The target was a BLUF domain-containing protein from an unclassified Roseibium.

Target sequence: MTSLVYASHANNIDERKISDILEKARANNAKLDVSGVLLFNSAYFLQCLEGSRESVNELYQKILNDDRHSAPLILDYRSISERDYSQWSMGYIGESVRFENEVLRFSNSRRFQPYQMAGDGARAFLKAVASSCA

Starting minibinder, 77 residues: MKKLNDGQARARIIIIYKNGEKKYYDKIIPLKNPFKTFFKEEKKAKEKVKSKDILQVKLRIFDKDGKKLAFFKVDKQ

Modelled complex:
């Protein structure tokens, strides 16, 4: 199995656009047995995808072609033996969730700057924030 | 608690009060687009935490099999 963590910059995102992104992600993820979580905050997306190498790669190609965001950057891409998000279809962590303590735990400052995070740090950050919402 | 069918999801709202009390509210919603309810409840939660007695409002949305679809946590500022 493969786990991919990436960040991107959201383009003019509102609630309707996020709803559409998540609805499509759930449909695609269900067909491919992909699990994960999507965080949106401060005009950034941060997402983890878990599944087969082929399925994760297929979904990331669709993500690269989506004009609702820009500058997608792979932060971490690794083999895994078990899923972190097996109980999720595609979780969503919106702007109302506060994570200042988690940002400091896993990055060099209190500012949420996902492009500046180390890949293992971004992965651990996303897991910690998702767990706090459980 | 009522069982869900294949086309339904459950939105569970949890209000956590300053005195440690928790209150739970459930809504049965369409599975196809749960995020309409998500954003509506998030706006309500932002207003609720302005109350002196409320520390936090959480929402969890899950399907009939317990798979999690969406969540938020709004803390008092």
């Amino acid at each position: 199995m493969t786990s991919l963590v990436y960040a991107s910059h959201a383009n003019n995102i509102d609630e309707r656009k996020i709803s559409d992104i998540l609805e499509k992600a759930r449909a695609n993820n269900a067909k491919l047995d992909v699990s994960g979580v999507l965080l949106f905050n401060s005009a950034y997306f941060l997402q983890c995808l878990e599944g087969s190498r082929e399925s994760v790669n297929e979904l990331y190609q669709k993500i690269l072609n989506d004009d609702r965001h820009s500058a997608p950057l792979i932060l971490d891409y690794r083999s895994i033996s078990e899923r972190d998000y097996s109980q999720w279809s595609m979780g969503y962590i919106g702007e109302s969730v506060r994570f200042e303590n988690e940002v400091l735990r896993f990055s060099n400052s209190r500012r949420f700057q996902p492009y500046q995070m180390a890949g293992d740090g971004a992965r651990a950050f996303l897991k910690a924030v998702a767990s706090s919402c459980a | 608690m009522k069982k869900l069918n294949d086309g339904q999801a459950r939105a569970r709202i949890i209000i956590i009060y300053k005195n440690g009390e928790k209150k739970y509210y459930d809504k049965i919603i369409p599975l196809k687009n749960p995020f309409k309810t998500f954003f509506k409840e998030e706006k309500k939660a932002k207003e609720k935490v302005k109350s002196k007695d409320i520390l936090q409002v959480k929402l969890r949305i899950f399907d009939k099999d317990g798979k999690k679809l969406a969540f938020f946590k709004v803390d008092k500022q």

The site comprised the target strand from Met90 to Ile93, its flanking loops, a helical face running from Glu15 to Arg26, and the chain end around Cys133. Initially, the binder's first helix laid Phe35, Phe38 and Phe39 across the helical face and target Tyr92, while its fourth strand formed backbone hydrogen bonds with target Gln87 and Ser89. All structures and binding outcomes here were predicted from modelled interfaces, not measured.

## Design 1: Q77I

The swap Q77I left predicted binding essentially unchanged. At the binder's terminal loop, glutamine and isoleucine alike only grazed target Arg98, so the added hydrophobic surface apparently had little to cover. The starting design remained the running best.

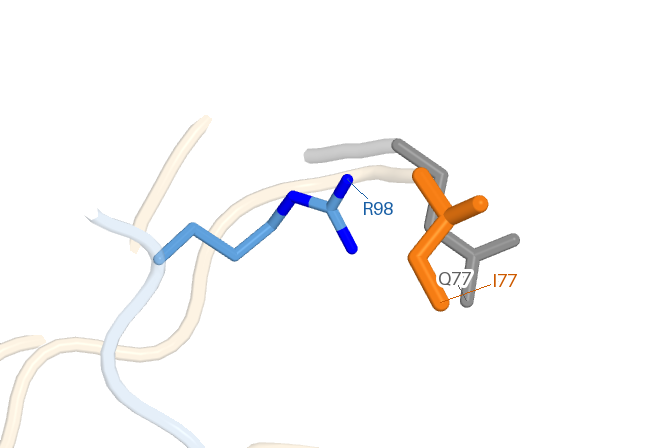
Q77I beside target Arg98, with the old side chain in gray, the new one in orange and the target in blue. Only one of the repeated predictions is pictured each time, with dashes for its possible hydrogen bonds; only those that persist from model to model count as bonds in the text.

## Design 2: K68I+F71V

K68I+F71V was predicted to strengthen binding and became the running best. In the binder's fourth strand, Ile68 preserved the lysine's backbone bonds and its packing against target Trp88. Where Phe71 had rested on target Cys133, Val71 also reached Trp88 and Ile93 and formed backbone hydrogen bonds with Tyr92 and Gly94. Both new residues are beta-branched and favor extended backbones, which may have helped the strands pair, although neither swap was tested alone.

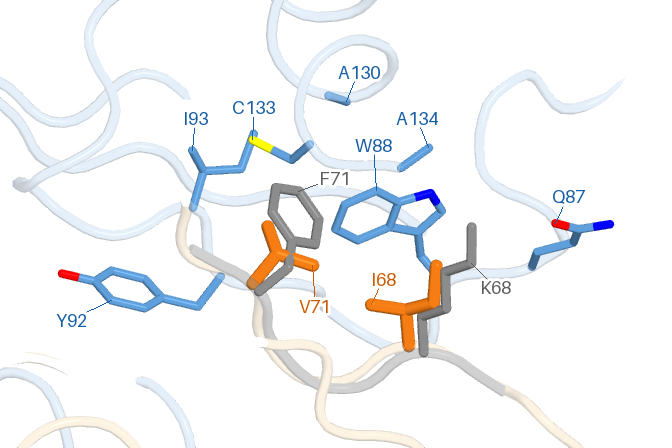
K68I and F71V with target residues including Trp88, Tyr92, Ile93 and Cys133.

## Design 3: N33F+K73M

N33F+K73M was far less likely to bind, by the model, and was dropped. Binder Asn33, in the first helix, had only brushed target Glu23, while Lys73, in the fourth strand, lay against target Val97 and Ser132. The altered binder could not be placed reliably, so no new contacts were available to explain the loss.

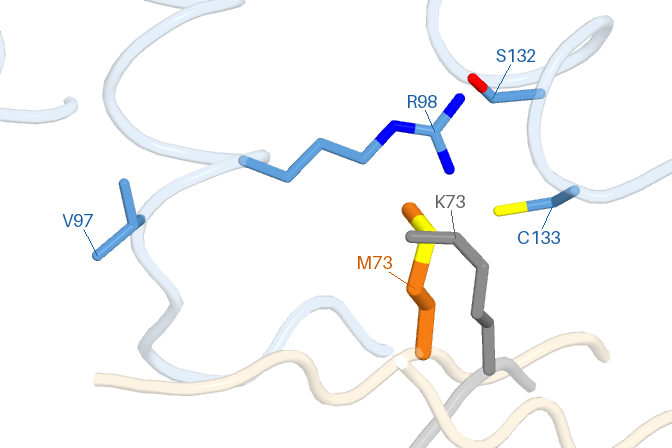
K73M with target Val97, Arg98, Ser132 and Cys133.

## Design 4: D75W

D75W gave a poorer predicted binder and was not kept. Late in the fourth strand, tryptophan settled against target Arg98, which aspartate had scarcely reached. Despite other gains along that strand, binder Phe38 lost its contact with target Gly94, and binder Glu42 its hydrogen bond to the target Ser96 backbone. Accommodating the large ring may have unsettled the helix.

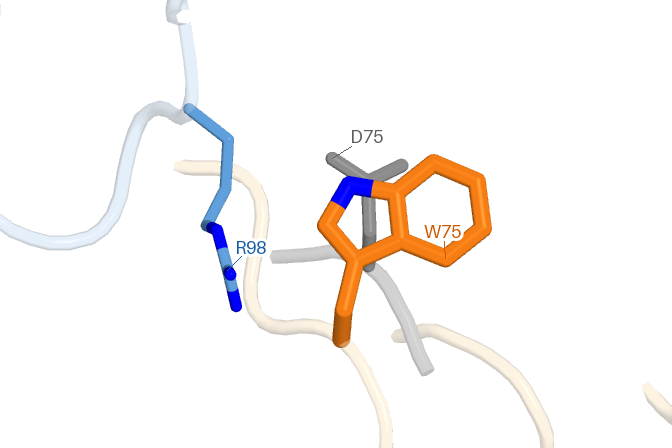
D75W beside target Arg98.

## Design 5: L69I+A70V+D75E

Predicted binding was reduced by L69I+A70V+D75E, and the running best stood. Binder Val70 packed more fully against target Tyr92 than alanine had, and Glu75 stayed at the fringe of target Arg98. Binder Ile69 still touched target Arg26 but lacked the leucine's backbone bond to Tyr92, whose contact with binder Phe39 also disappeared. Poorer strand pairing was a plausible cause, though no single swap could be blamed.

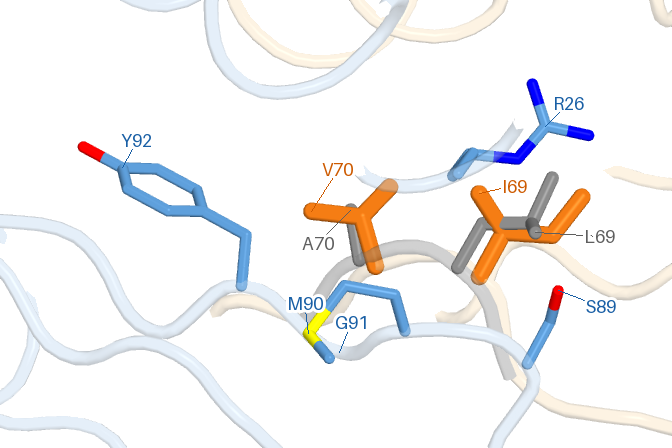
L69I and A70V with target Arg26 and Ser89 through Tyr92.

## Design 6: A70N

A70N was expected to enhance affinity and was carried forward. Alanine had hardly reached target Tyr92, whereas asparagine lay against it and hydrogen-bonded to target Arg26. The amide probably suited this spot because its oxygen can accept a hydrogen bond from arginine. Further bonds appeared from the binder's Leu69 backbone to Arg26 and from binder Asn33 to target Ser19, although binder Phe39 lost contact with Tyr92.

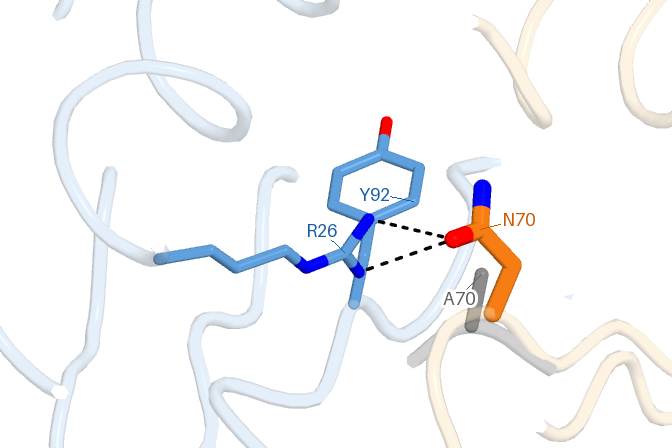
A70N with target Arg26 and Tyr92.

## Design 7: N70M+V71I+K73E

N70M+V71I+K73E was predicted to weaken binding greatly and was discarded. No dependable arrangement of the complex emerged. The swaps removed the amide that bonded to target Arg26, enlarged the side chain facing target Trp88, Ile93 and Cys133, and reversed the charge beside target Val97 and Ser132. Any of these could have contributed.

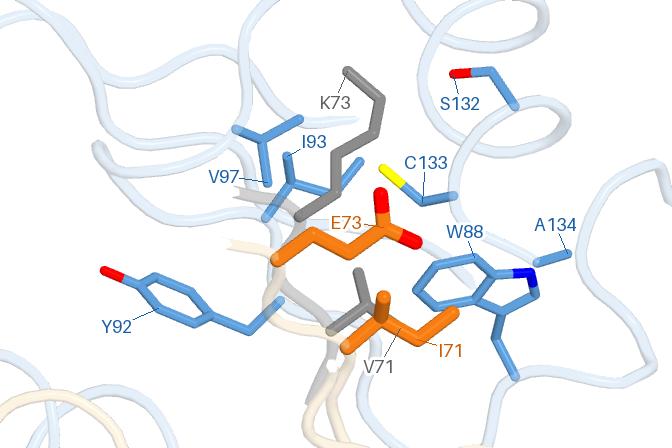
V71I and K73E with target residues including Trp88, Ile93, Val97 and Ser132.

## Design 8: R60K

With R60K, predicted binding was about the same, and arginine was retained. From the binder's third strand, either side chain rested on target Ala134, suggesting that this contact did not need the guanidinium group. Binder Lys73 lost its contact with target Cys133 at no evident cost.

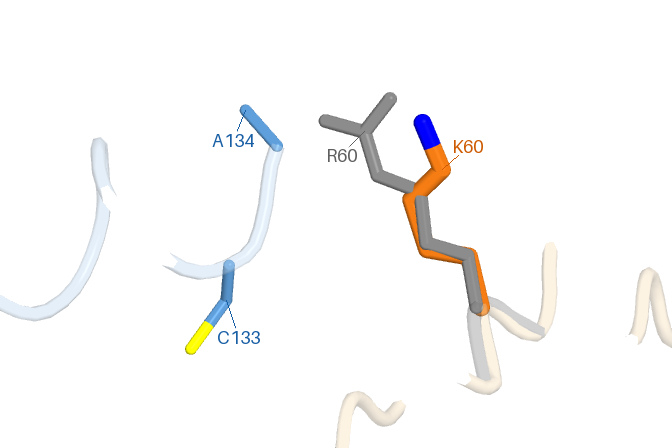
R60K near target Cys133 and Ala134.

## Design 9: V71I

V71I alone produced a far poorer predicted binder, so valine stayed. Isoleucine kept the packing against target Trp88, Ile93 and Cys133 and the backbone bond to Tyr92. Only the hydrogen bond from binder Asn33 to target Ser19 was lost, so the contacts did not explain the size of the drop. The extra carbon may have fitted poorly, and this swap might have been enough to account for design 7.

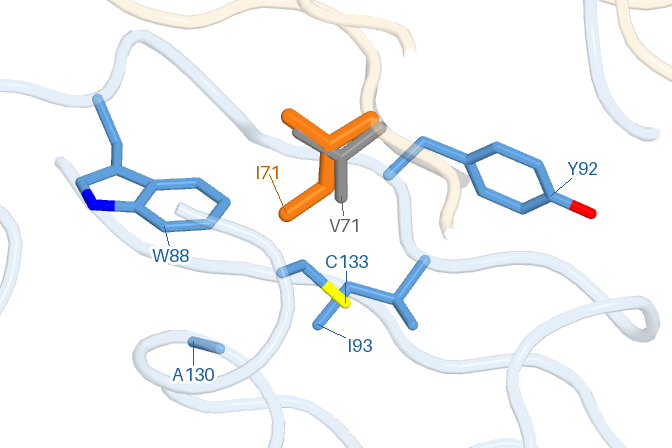
V71I among target Trp88, Tyr92, Ile93, Ala130 and Cys133.

## Design 10: F72V

F72V improved predicted binding and gave a new running best. Despite its size, binder Phe72 had made only glancing contact with target Ser96 and Val97. Valine fitted against both and against Gly94. A compact side chain that favors strands probably let this stretch of the binder sit closer to the target loop.

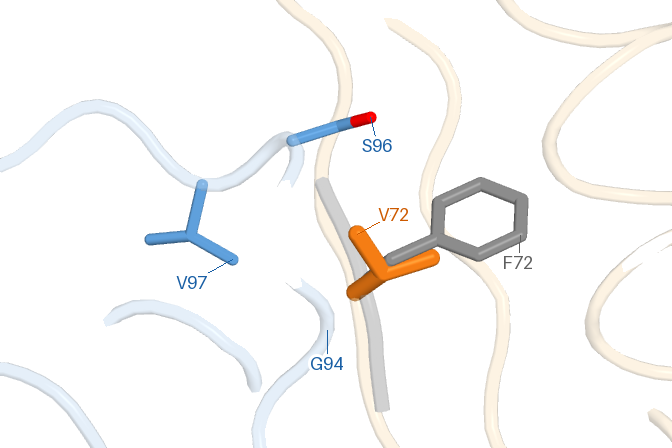
F72V with target Gly94, Ser96 and Val97.

## Design 11: P34A+K43R+K73R

By the model, P34A+K43R+K73R was more likely to bind, and all three swaps were kept. In the binder's helix, Arg43 formed a salt bridge with target Glu15, which lysine had only skimmed, while Ala34 gave up the proline's marginal contact with target Arg26. Binder Arg73 preserved the lysine's contacts with target Val97, Arg98, Ser132 and Cys133 and added a hydrogen bond to Ser132. Arginine's reach and extra hydrogen-bond donors may have outweighed binder Phe35 losing target Ile18 and Tyr92, but the individual contributions were not separated.

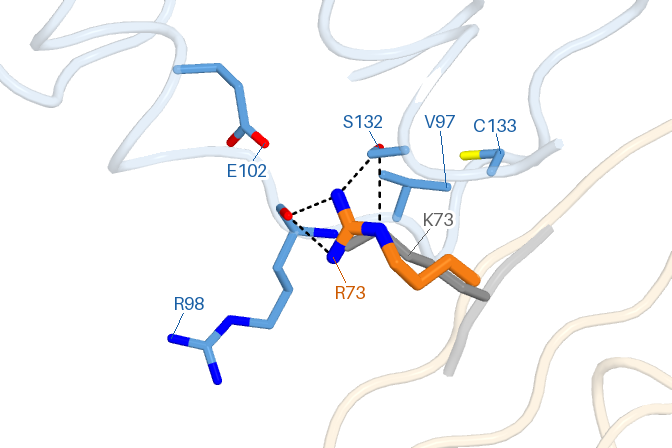
K73R with target Val97, Arg98, Glu102, Ser132 and Cys133.

## Design 12: N70K+V71Y+R73T

N70K+V71Y+R73T was expected to reduce affinity sharply and was set aside. The binder's placement was too uncertain to interpret. On chemical grounds, binder Lys70 would replace a hydrogen-bond partner of target Arg26 with a like charge, Tyr71 would add bulk near target Trp88, and Thr73 would lack the arginine's reach toward target Ser132.

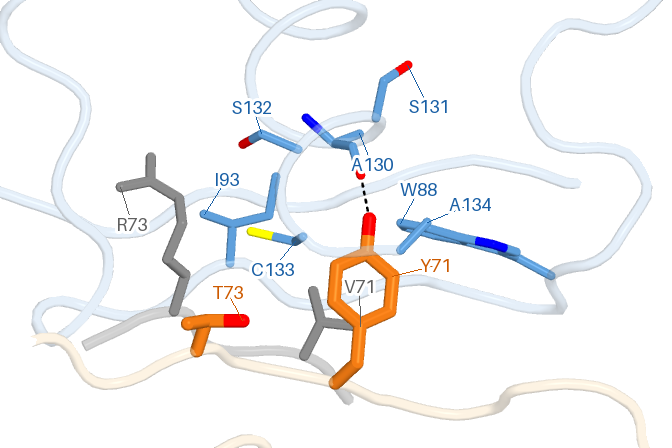
V71Y and R73T with target Trp88, Ile93 and Ala130 through Ala134.

## Design 13: L69Y

L69Y made no appreciable difference to predicted binding and was not adopted. Tyrosine retained the leucine's contacts with target Arg26 and Tyr92 and also touched Ser89, with mixed changes in packing elsewhere. The hydrogen bonds at this position came from the binder's backbone, which may explain why a larger side chain mattered little.

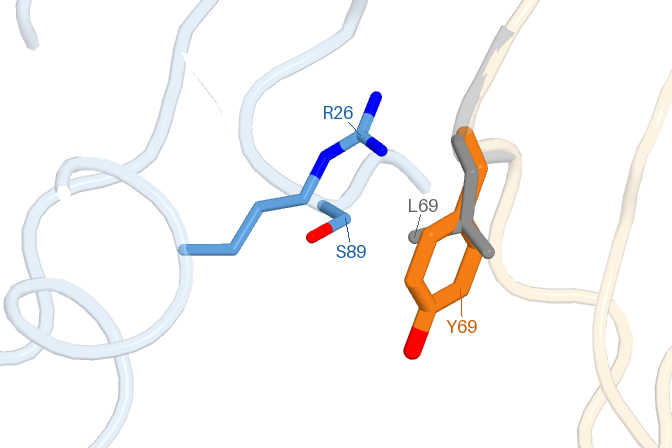
L69Y with target Arg26 and Ser89.

## Design 14: E42H+L69W+V71Y

Predicted binding was greatly reduced by E42H+L69W+V71Y, leaving the running best in place. Binder Glu42 had hydrogen-bonded to both the backbone and side chain of target Ser96, whereas histidine bonded only to the target Glu95 backbone. Binder Trp69 added contact with target Ser89, and Tyr71 added hydrogen bonds to target Ser132, but its neighbors Asn70 and Val72 lost their packing against target Tyr92 and Ser96, respectively. The new bonds apparently could not offset a looser helix, a crowded strand, or both.

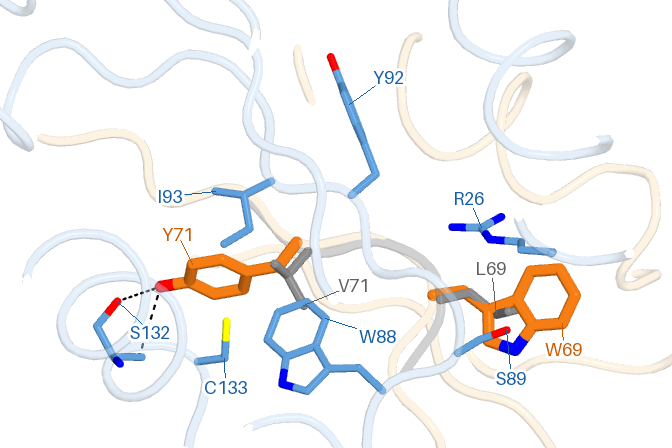
L69W and V71Y with target residues including Arg26, Trp88, Ser89 and Ser132.

## Design 15: V74M

V74M was about as likely to bind as the running best, by the model, and was not retained. The longer methionine turned a faint contact with target Ser96 into firmer packing, while binder Lys67 lost its hydrogen bond to the target Ser86 backbone. These changes at opposite ends of the fourth strand may have cancelled out.

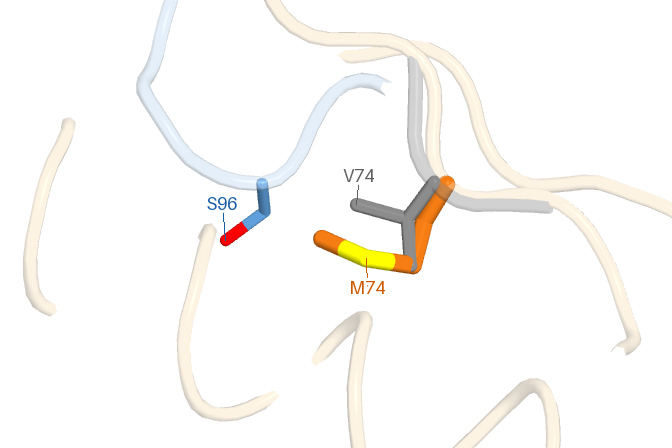
V74M beside target Ser96.

## Design 16: F35Y+R60P

F35Y+R60P was a much poorer predicted binder and was rejected. Binder Tyr35 still lay against target Ser19, Leu22 and Glu23 but lost Arg26, and Pro60 no longer reached target Ala134. Binder Glu42 lost its bond to the target Ser96 backbone and sat near the like charge of target Glu15, while binder Phe38 and Lys67 also lost contacts. Proline, which lacks a backbone amide hydrogen, may have disturbed the third strand, or the tyrosine hydroxyl may have displaced the helix.

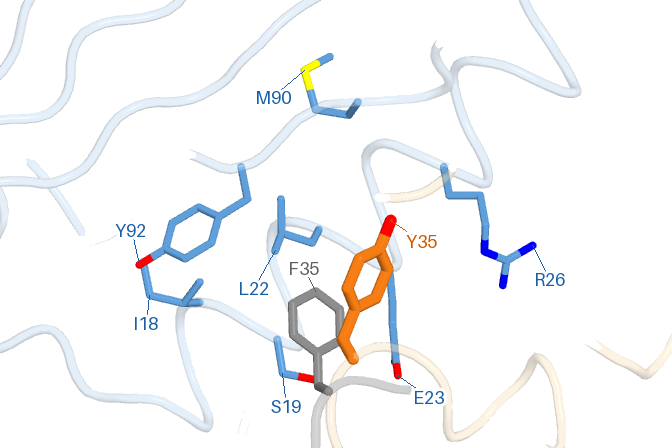
F35Y with target residues including Ser19, Leu22, Glu23 and Arg26.

## Design 17: A34L+F35N+R60S

A34L+F35N+R60S left predicted binding roughly unchanged, and the running best was kept. Binder Asn35 held on to target Ser19 but gave up Leu22, Glu23 and Arg26. Binder Leu34 gained a light touch on Arg26, and Ser60 exchanged target Ala134 for a faint contact with Cys133. Unless leucine compensated, neither Phe35 nor Arg60 was essential, suggesting that design 16 suffered more from the residues introduced than from those removed.

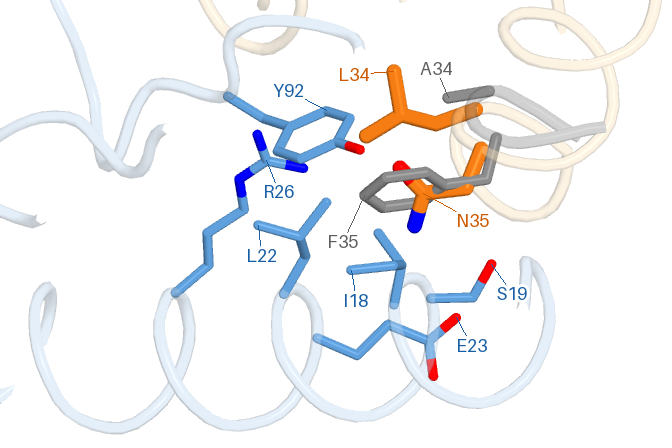
A34L and F35N with target residues including Ser19, Leu22, Glu23 and Arg26.

## The final design and the target's preferences

Design 11 was the best overall and a far better predicted binder than the start. It carried P34A+K43R+K68I+A70N+F71V+F72V+K73R.

Final sequence: MKKLNDGQARARIIIIYKNGEKKYYDKIIPLKNAFKTFFKEERKAKEKVKSKDILQVKLRIFDKDGKILNVVRVDKQ

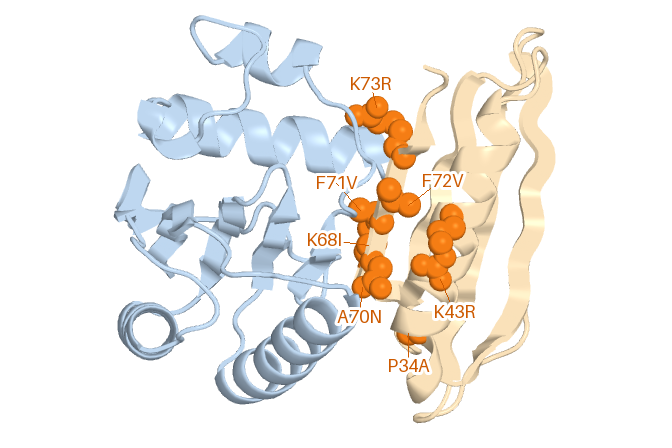
The final complex, with the target in pale blue, the binder in pale orange and side chains that differ from the start as orange spheres.

The predictions favored a binder strand, spanning positions 67 to 73, whose backbone paired with target Gln87, Ser89, Tyr92 and Gly94. Along it, they preferred a small amide at 70 to bond with target Arg26, valine at 71 against target Trp88, Ile93 and Cys133, and a compact hydrophobic residue at 72. Isoleucine at 68 and a long, positive hydrogen-bond donor at 73 were favored as parts of combined swaps.

In the binder's helix, the favored arrangement kept aromatic rings at 38 and 39 against target Tyr92 and Ile18, respectively, glutamate at 42 bonded to target Ser96, and arginine at 43 opposite target Glu15. None of these was tested alone. Binder positions 35, 60, 69, 74 and 77 accepted some substitutions without predicted gain.

The predictions argued most clearly against enlarging position 71, even to isoleucine, and also against tryptophan at 75. Less certainly, because the swaps came in groups, they disfavored losing the positive charge at 73, replacing Glu42, or placing proline in the third strand.